# Reshaping a nanobody against a PBP domain-containing protein

The target is a PBP domain-containing protein from Eubacteriales, possibly one domain of it.

Target sequence: MEKEEGHMTPNMERGARIIIHEWVKVRAWDKVLIVTSKEYLAEAKAMEKEASGKARSVNTLLVENKGRHVGIFFDDNEAVFDPYTAIIAATEYSLVTTKAAKRAIQRHKKFLSLPLATNDGRSFLEYDFLTMDTKKSRLMAKAFIKYLKYSEKVRVTTPAGTDMMFYKVGRDPGFFLTEF

Starting nanobody (both chains are numbered sequentially): QVQLVESGGGLVQTGGSLRLSCAASGRNVIIVAMGWFRQAPGKEREFVSSISWFSGRTFYANSVKGRFTISRDNAKNTVYLQMNSLKAEDTAVYYCAAQTVISDNSRKIEKYNYWGQGTQVTVSS

Here is the predicted structure of the unmutated complex.
């Protein structure tokens, strides 16, 4: 069942601040591209709003929620990420294996694959684990990065019943892959 | 949001030429294709031509192939439709459209999510 468009919530805005400033670490010189689908427009707008207060530019590229056409586009248009310094791929299907994503990662662009789909219909940005105190958040991020160096995927569960898979991306452990 | 502004419509005799332009403006949304559709009185809106923004690939309806040429200026976010050898059957309101969602098709009306207000093209004998 496809997720319907939702409304931006305070918890989404809180999550977006964390993703933009602590995970991706957007700076004033960054040219940010958010890749997402119609179903996740509220989450994308929350991240766009937060990034726009800091980055040099913020753009959104929309993809259909379904299937292989998205992957084919990013294989056929390898240079699509070239104008940007930071890419947040908030798509249901991972873009990491595409030629465009590999090119961006090889060029040391900031690249985050973000799992927005959840089992309970809530936005990933709304989960409380994102708000762990700075010490706990730093330890959790270090554990994720270390764990990703030695494994292909990481499973994350929450008390709300969310069950998500993260796949390792390239040589820069500051980025997370998402796939269900 | 994307705004589309068409220009170049008008009255022309059979066999003549017109050049339509469509300028796209807006922030934070990337165009992946632009196209032209037309609607004659009493008929459904139909595909005329499109161009894929990143690849430059072009598509044409069979009824206009060889007579119409679509082109683009990426720096200006503008698409052009050069219409040559115009026929009475080309009389219609021509609509510019933008596709901002990556999909597998740039010929289908439902894949276009932003539309101009249209410009009248009238071909008289």
């Amino acid at each position: 069942m496809e997720k319907e468009e939702g409304h931006m919530t305070p918890n989404m805005e809180r999550g977006a601040r964390i993703i933009i400033h602590e995970w991706v670490k957007v700076r004033a010189w960054d040219k940010v591209l958010i890749v997402t689908s119609k179903e996740y427009l509220a989450e994308a707008k929350a991240m766009e709003k937060e990034a726009s207060g800091k980055a040099r530019s913020v753009n959104t590229l929309l993809v259909e929620n379904k299937g292989r056409h998205v992957g084919i586009f990013f294989d056929d248009n390898e240079a699509v990420f070239d104008p940007y310094t930071a890419i947040i791929a908030a798509t249901e299907y991972s873009l990491v294996t595409t030629k465009a994503a590999k090119r961006a990662i090889q060029r040391h662009k900031k690249f985050l694959s973000l799992p927005l789909a959840t089992n309970d219909g809530r936005s990933f940005l709304e989960y409380d684990f994102l708000t762990m105190d700075t010490k706990k958040s730093r330890l959790m991020a270090k554990a994720f990065i270390k764990y990703l160096k030695y494994s292909e995927k990481v499973r994350v569960t929450t008390p709300a019943g969310t069950d998500m898979m993260f796949y390792k991306v390239g040589r820069d452990p500051g980025f997370f892959l998402t796939e269900f | 949001q994307v705004q589309l502004v068409e220009s170049g419509g008008g009255l022309v005799q059979t066999g003549g030429s017109l050049r339509l332009s469509c300028a796209a403006s807006g922030r934070n949304v990337i165009i992946v294709a632009m196209g032209w559709f037309r609607q004659a009185p009493g008929k459904e809106r139909e595909f005329v031509s499109s161009i894929s923004w990143f690849s430059g690939r072009t598509f044409y309806a069979n009824s206009v192939k060889g007579r119409f040429t679509i082109s683009r200026d990426n720096a200006k976010n503008t698409v052009y439709l050069q219409m040559n050898s115009l026929k009475a059957e080309d009389t219609a309101v021509y609509y510019c459209a933008a596709q901002t969602v990556i999909s597998d098709n740039s010929r289908k009306i439902e894949k276009y999510n932003y539309w101009g207000q249209g410009t009248q093209v009238t071909v008289s004998s």

Every structure and binding outcome here is predicted by computation, and none is measured.

## 1. Asn28Gly and Lys111Pro

In the starting nanobody, our first reference, CDR1's Asn28 hydrogen-bonds to target Glu48 and pairs its backbone with target Thr60. CDR3's Lys111 forms a salt bridge with target Glu64.

Computed binding goes down, and the reference stays. Gly28 retains only the backbone bond, Pro111 has no stable partner, and the nanobody shifts position. Losing either glutamate contact could be responsible.

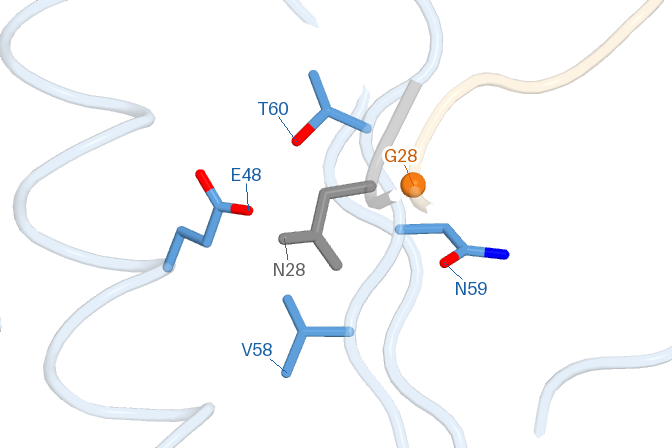
Asn28Gly near target Glu48 and Thr60, with old side chains in gray, new ones in orange and target residues in blue. Dashes in these pictures mark polar contacts in a single prediction; the text goes by what most predictions agree on, which may be fewer bonds.

## 2. Asn28Thr and Ser55Arg

Asn28 again starts against target Glu48 and Thr60, while Ser55, in CDR2, only grazes target Asn77.

The modelled interface improves, making this mutant the reference. Thr28 preserves the old contacts and adds a backbone hydrogen bond to target Asn59, and Arg55 reaches far enough to rest on Asn77. The nanobody's Val29 also meets target Leu62, though CDR3 gives up some contact with target Glu64 and Phe74. Threonine favors extended backbones, which may suit pairing with the target's strand, but either substitution could supply the gain.

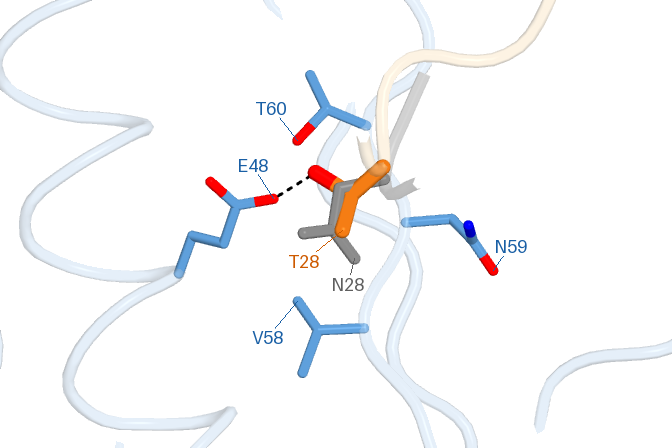
Asn28Thr beside target Glu48, Asn59 and Thr60.

## 3. Val29Leu and Thr100Val

Val29 of CDR1 lies against target Leu62, which Thr100 of CDR3 just brushes.

This mutant scores above the reference and replaces it. Leu29 spans target Thr60 and Leu62, Val100 remains at the margin, and the nanobody's Asp104 leaves target His69. Leucine's extra reach and the removal of threonine's hydroxyl plausibly give Leu62 a more hydrophobic cover.

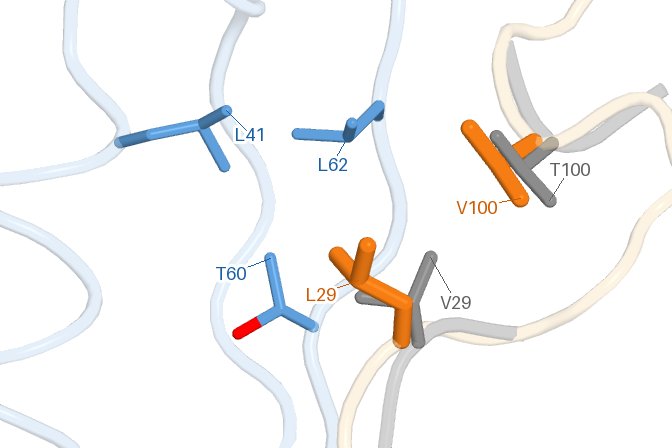
Val29Leu and Thr100Val around target Thr60 and Leu62.

## 4. Ile30Val and Ser103Arg

CDR1's Ile30 lies along target Asn59, Thr60 and Leu61, bonding backbone to backbone with Thr60. Ser103, in CDR3, has no lasting contact.

Computed binding falls sharply, so neither substitution is kept. The complex can no longer be placed reliably, leaving no contacts to interpret. Valine removes a little packing and arginine adds bulk and charge, but this mutant cannot separate their effects.

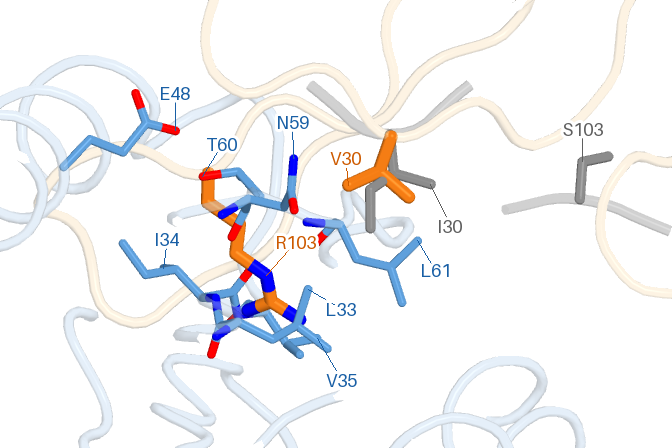
Ile30Val and Ser103Arg overlaid on the reference's pose, with target Asn59, Thr60 and Leu61.

## 5. Val100Ile and Lys111Arg

The nanobody's Val100 skims target Leu62, and its Lys111 pairs with target Glu64.

The modelled interface is essentially unchanged in quality, and the reference stands. Ile100 sits more fully on Leu62, and Arg111 maintains the salt bridge. Both substitutions conserve the original chemistry, which probably explains the tie.

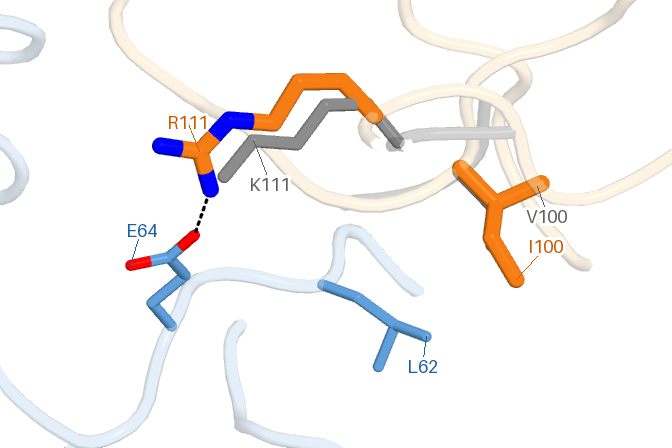
Val100Ile and Lys111Arg with target Leu62 and Glu64.

## 6. Val101Ala and Ile102Ala

In CDR3, Val101 nestles among target Lys38, Leu62, Val63 and Glu64. Ile102 contacts target Leu61 and Phe73 and pairs its backbone with Leu62.

The mutant scores far below the reference and is dropped. Ala101 hardly reaches Leu62 and Glu64. Ala102 keeps the backbone bond and touches target Val63 and Phe73, but loses Leu61. Backbone pairing seems insufficient without larger hydrophobic side chains to fill the space around it.

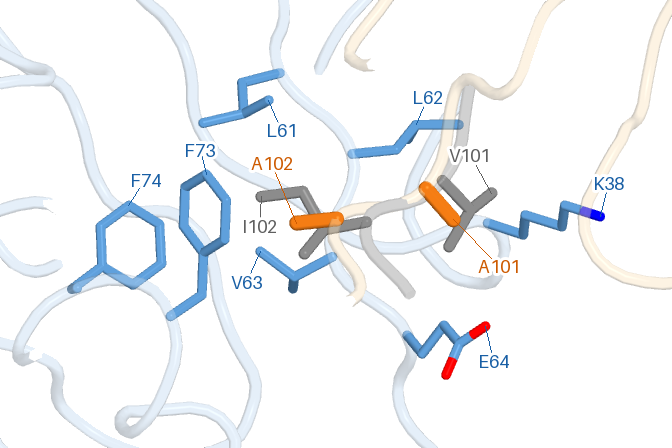
Val101Ala and Ile102Ala facing target Lys38, Leu61 through Glu64, and Phe73.

## 7. Ile30Ala and Arg55Lys

The nanobody's Ile30 covers target Asn59 through Leu61. In the current reference, Arg55 hydrogen-bonds to target Asn77 and the backbone of target Asp76.

The modelled interface deteriorates badly, and we keep the reference. Lys55 still reaches both partners, whereas Ala30 merely grazes Asn59. The nanobody's residues 28, 29 and 30 all lose their hold on target Thr60, and new contacts, including a salt bridge from its Arg27 to target Glu48, do not compensate. Ile30 probably anchors CDR1 on the strand.

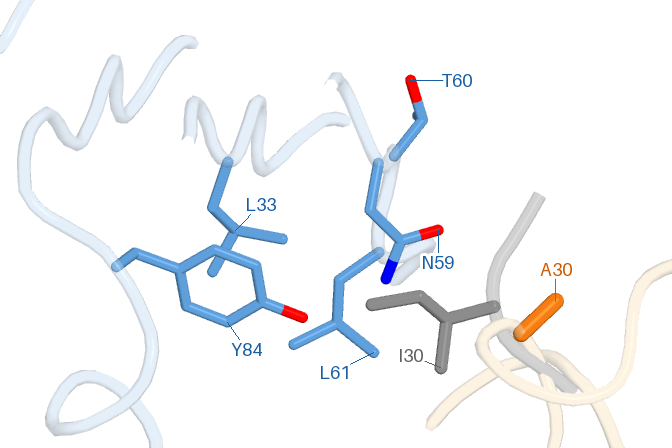
Ile30Ala next to target Asn59, Thr60 and Leu61.

## 8. Thr28Gln and Phe54Leu

The nanobody's Thr28 bonds to target Glu48 and Thr60. Phe54, in CDR2, rests on a hydrophobic patch formed by target Leu61, Phe73 and Val80.

Computed binding holds level, so the reference remains. Gln28 still lies against Glu48 and pairs with Thr60, but now hydrogen-bonds to target Ser52 and Asn59. Leu54 keeps Phe73 and Val80, trading Leu61 for target Asn77. The patch apparently accepts a hydrophobic side chain without a ring.

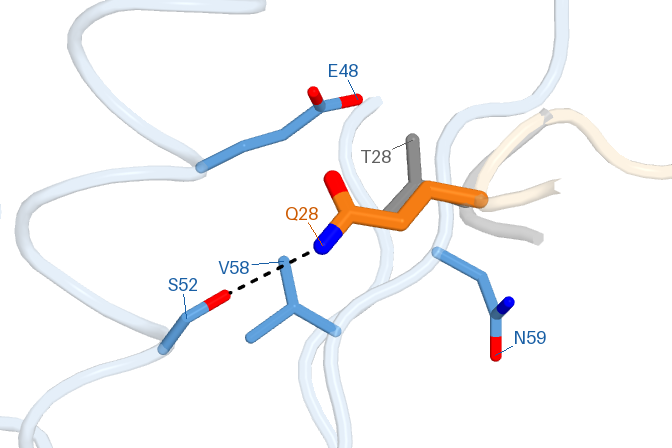
Thr28Gln among target Glu48, Ser52 and Asn59.

## 9. Leu29Phe and Phe54Arg

The nanobody's Leu29 sits on target Thr60 and Leu62, and its Phe54 on target Leu61, Phe73 and Val80.

Here computed binding drops steeply, and the mutant is set aside. Phe29 keeps leucine's contacts and adds target Leu41. Arg54 retains only Val80, and neighboring Arg55 loses its bond to target Asn77. Putting a charge on the hydrophobic patch is the likelier cause, although the added bulk at 29 may contribute.

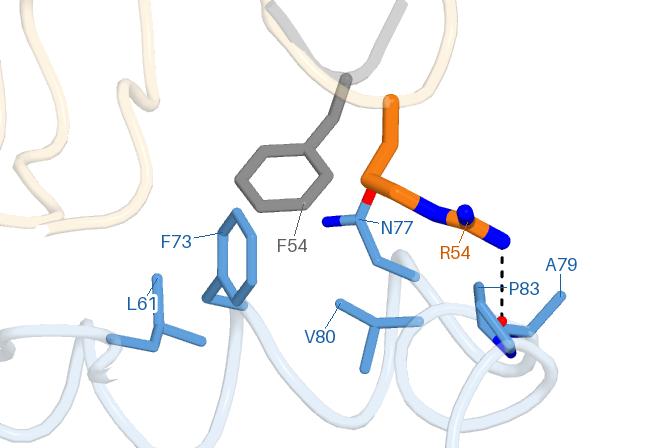
Phe54Arg near target Leu61, Phe73, Asn77 and Val80.

## 10. Ile30Val and Arg55Gly

The nanobody's Ile30 runs along target Asn59 through Leu61, while its Arg55 bonds to target Asp76 and Asn77.

The mutant scores about even with the reference, which is retained. Val30 reproduces isoleucine's contacts, and Gly55 makes no persistent ones. Arginine's bonds therefore look dispensable. The tolerance of Val30 also points to Ser103Arg as the main problem in mutant 4.

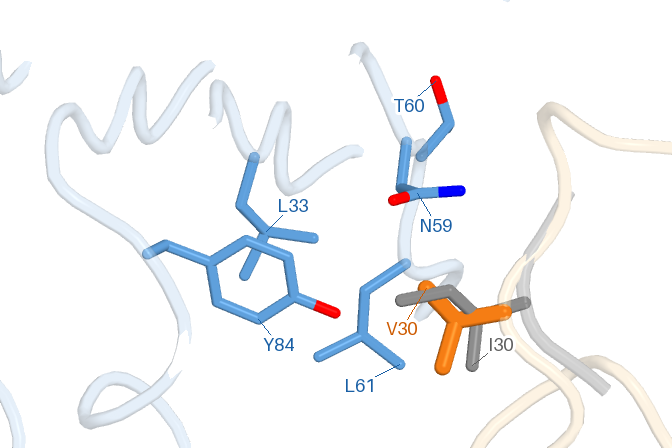
Ile30Val against target Asn59, Thr60 and Leu61.

## 11. Trp53Gln and Asn113Asp

Trp53, in CDR2, makes no consistent contact with the target. Asn113, in CDR3, lightly touches target Lys38.

Computed binding goes up, and this mutant becomes the reference. Gln53 is likewise unengaged, but Asp113 forms a salt bridge with Lys38. Adding a complementary charge with almost no change in size is the simplest explanation, though an indirect benefit from removing tryptophan remains possible.

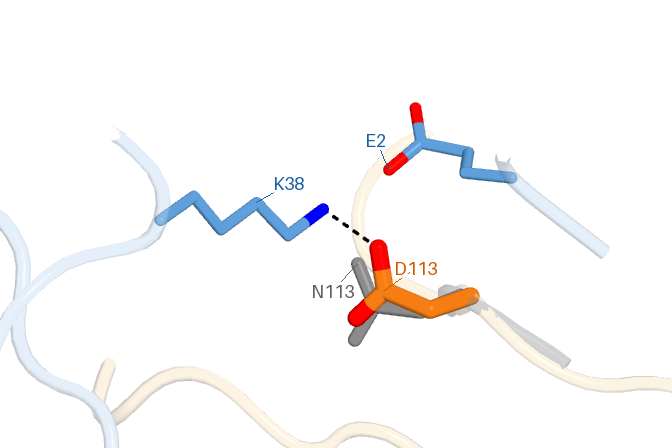
Asn113Asp with target Lys38 and Glu2.

## 12. Thr28His and Val100Arg

The nanobody's Thr28 bonds to target Glu48, Asn59 and Thr60, and its Val100 borders target Leu62.

A large drop in computed binding leaves the reference in place. His28 keeps the Thr60 pairing and hydrogen-bonds to target Ser52 and the backbone of target Val58, while Arg100 presses on Leu62. The contacts alone do not explain the loss. Since Gln28 was tolerated with a similar turn toward Ser52, arginine's charge beside a leucine is a reasonable suspect.

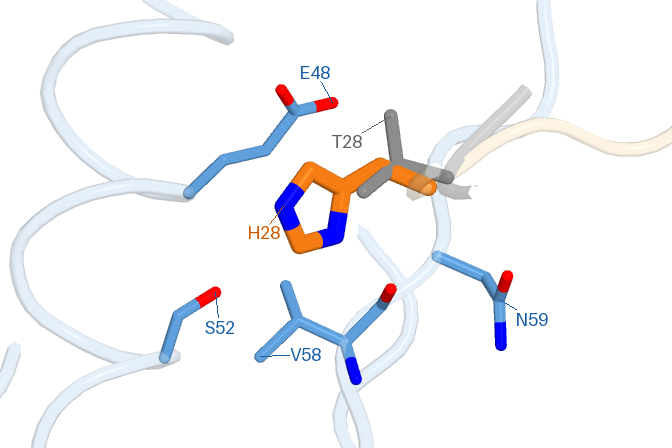
Thr28His beside target Glu48, Ser52 and Val58.

## 13. Leu29Met and Val101Leu

The nanobody's Leu29 contacts target Thr60 and Leu62. Its Val101 fits against target Lys38 and Leu62 through Glu64.

The modelled interface deteriorates, so both substitutions are discarded. Met29 loses Leu62 and Leu101 loses Lys38. The salt bridges made by the nanobody's Lys111 and Asp113 disappear, as does its Arg55 bond to target Asp76. Shape seems to matter alongside hydrophobicity, with the longer Leu101 perhaps nudging CDR3 out of position.

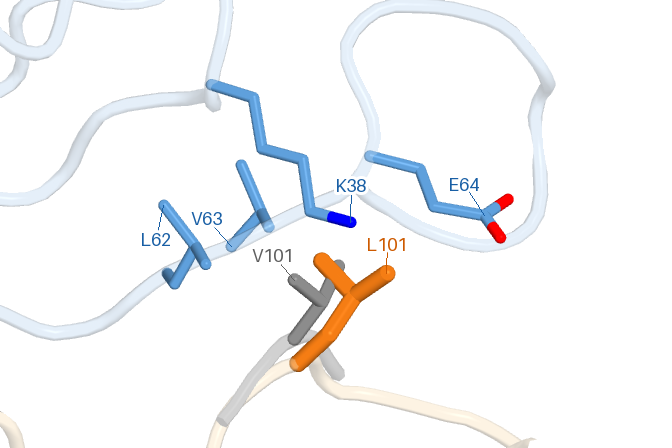
Val101Leu amid target Lys38, Leu62, Val63 and Glu64.

## 14. Leu29Trp and Lys111Arg

The nanobody's Leu29 bridges target Thr60 and Leu62, and its Lys111 offsets the charge of target Glu64.

This pair scores well below the reference and is not carried forward. Arg111 keeps the salt bridge, as in mutant 5, which implicates Trp29. Tryptophan leaves Thr60 and Leu62 to lie against and hydrogen-bond with target Asn59, probably because it is too large for leucine's place.

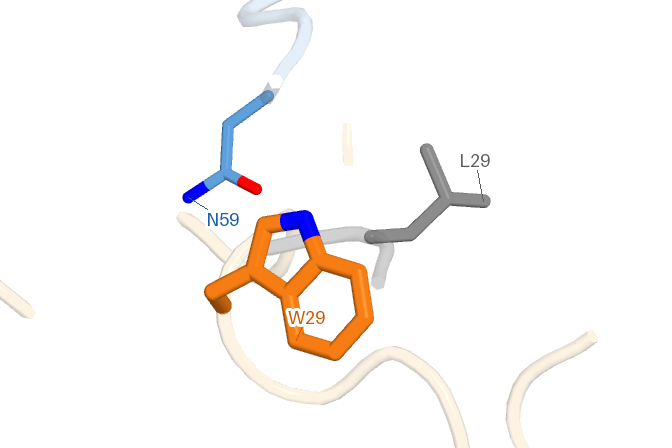
Leu29Trp near target Asn59, with the reference nanobody overlaid on the mutant's pose.

## 15. Phe54Tyr and Ser103Glu

The nanobody's Phe54 covers target Leu61, Phe73 and Val80, and its Ser103 now lies at the edge of target Glu64.

Computed binding goes down severely, and the reference is unchanged. No dependable binding arrangement emerges, so any explanation is tentative. Tyrosine could bury a hydroxyl in the hydrophobic patch, and Glu103 could repel Glu64. Because Arg103 also accompanied a lost pose, position 103 may simply lack room for a long side chain.

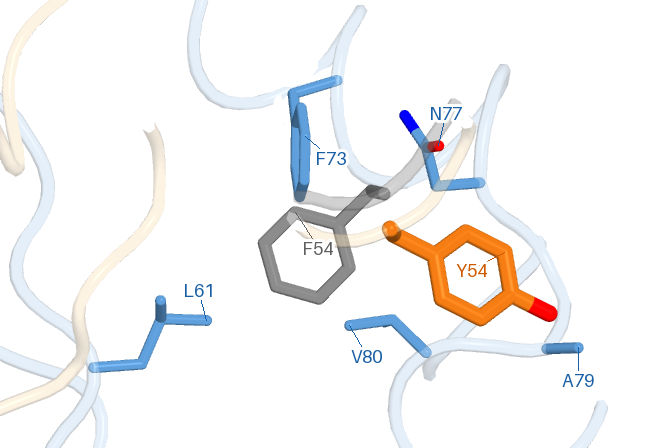
Phe54Tyr overlaid on the reference's pose, near target Leu61, Phe73 and Val80.

## What the predictions favor

The best design is mutant 11, whose predicted binding is far above that of the starting nanobody, with a confidently modelled interface. It carries Asn28Thr, Val29Leu, Trp53Gln, Ser55Arg, Thr100Val and Asn113Asp.

Final sequence: QVQLVESGGGLVQTGGSLRLSCAASGRTLIIVAMGWFRQAPGKEREFVSSISQFRGRTFYANSVKGRFTISRDNAKNTVYLQMNSLKAEDTAVYYCAAQVVISDNSRKIEKYDYWGQGTQVTVSS

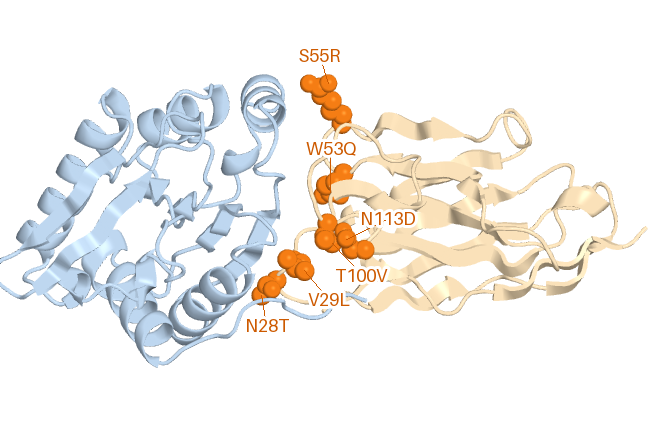
The final complex, with the target in pale blue, the nanobody in pale orange and the substituted side chains as orange spheres.

The predictions favor a nanobody that grips the target's Asn59 to Leu62 strand through backbone hydrogen bonds from positions 28, 30 and 102, supported by well-fitted hydrophobic side chains. These are leucine at 29, isoleucine or valine at 30, valine at 101 and isoleucine at 102. Phenylalanine or leucine at 54 covers the target's patch around Phe73 and Val80, and valine or isoleucine suits 100.

Polar partners complete the interface: threonine or glutamine at 28 near target Glu48, lysine or arginine at 111 for target Glu64, and aspartate at 113 for target Lys38. Position 55 appears permissive.

Because substitutions came in pairs, individual warnings are inferences. The predictions discourage alanine at 30, 101 and 102, large rings at 29, arginine at 54 or 100, long charged side chains at 103, and giving up the contacts with target Glu48 and Glu64.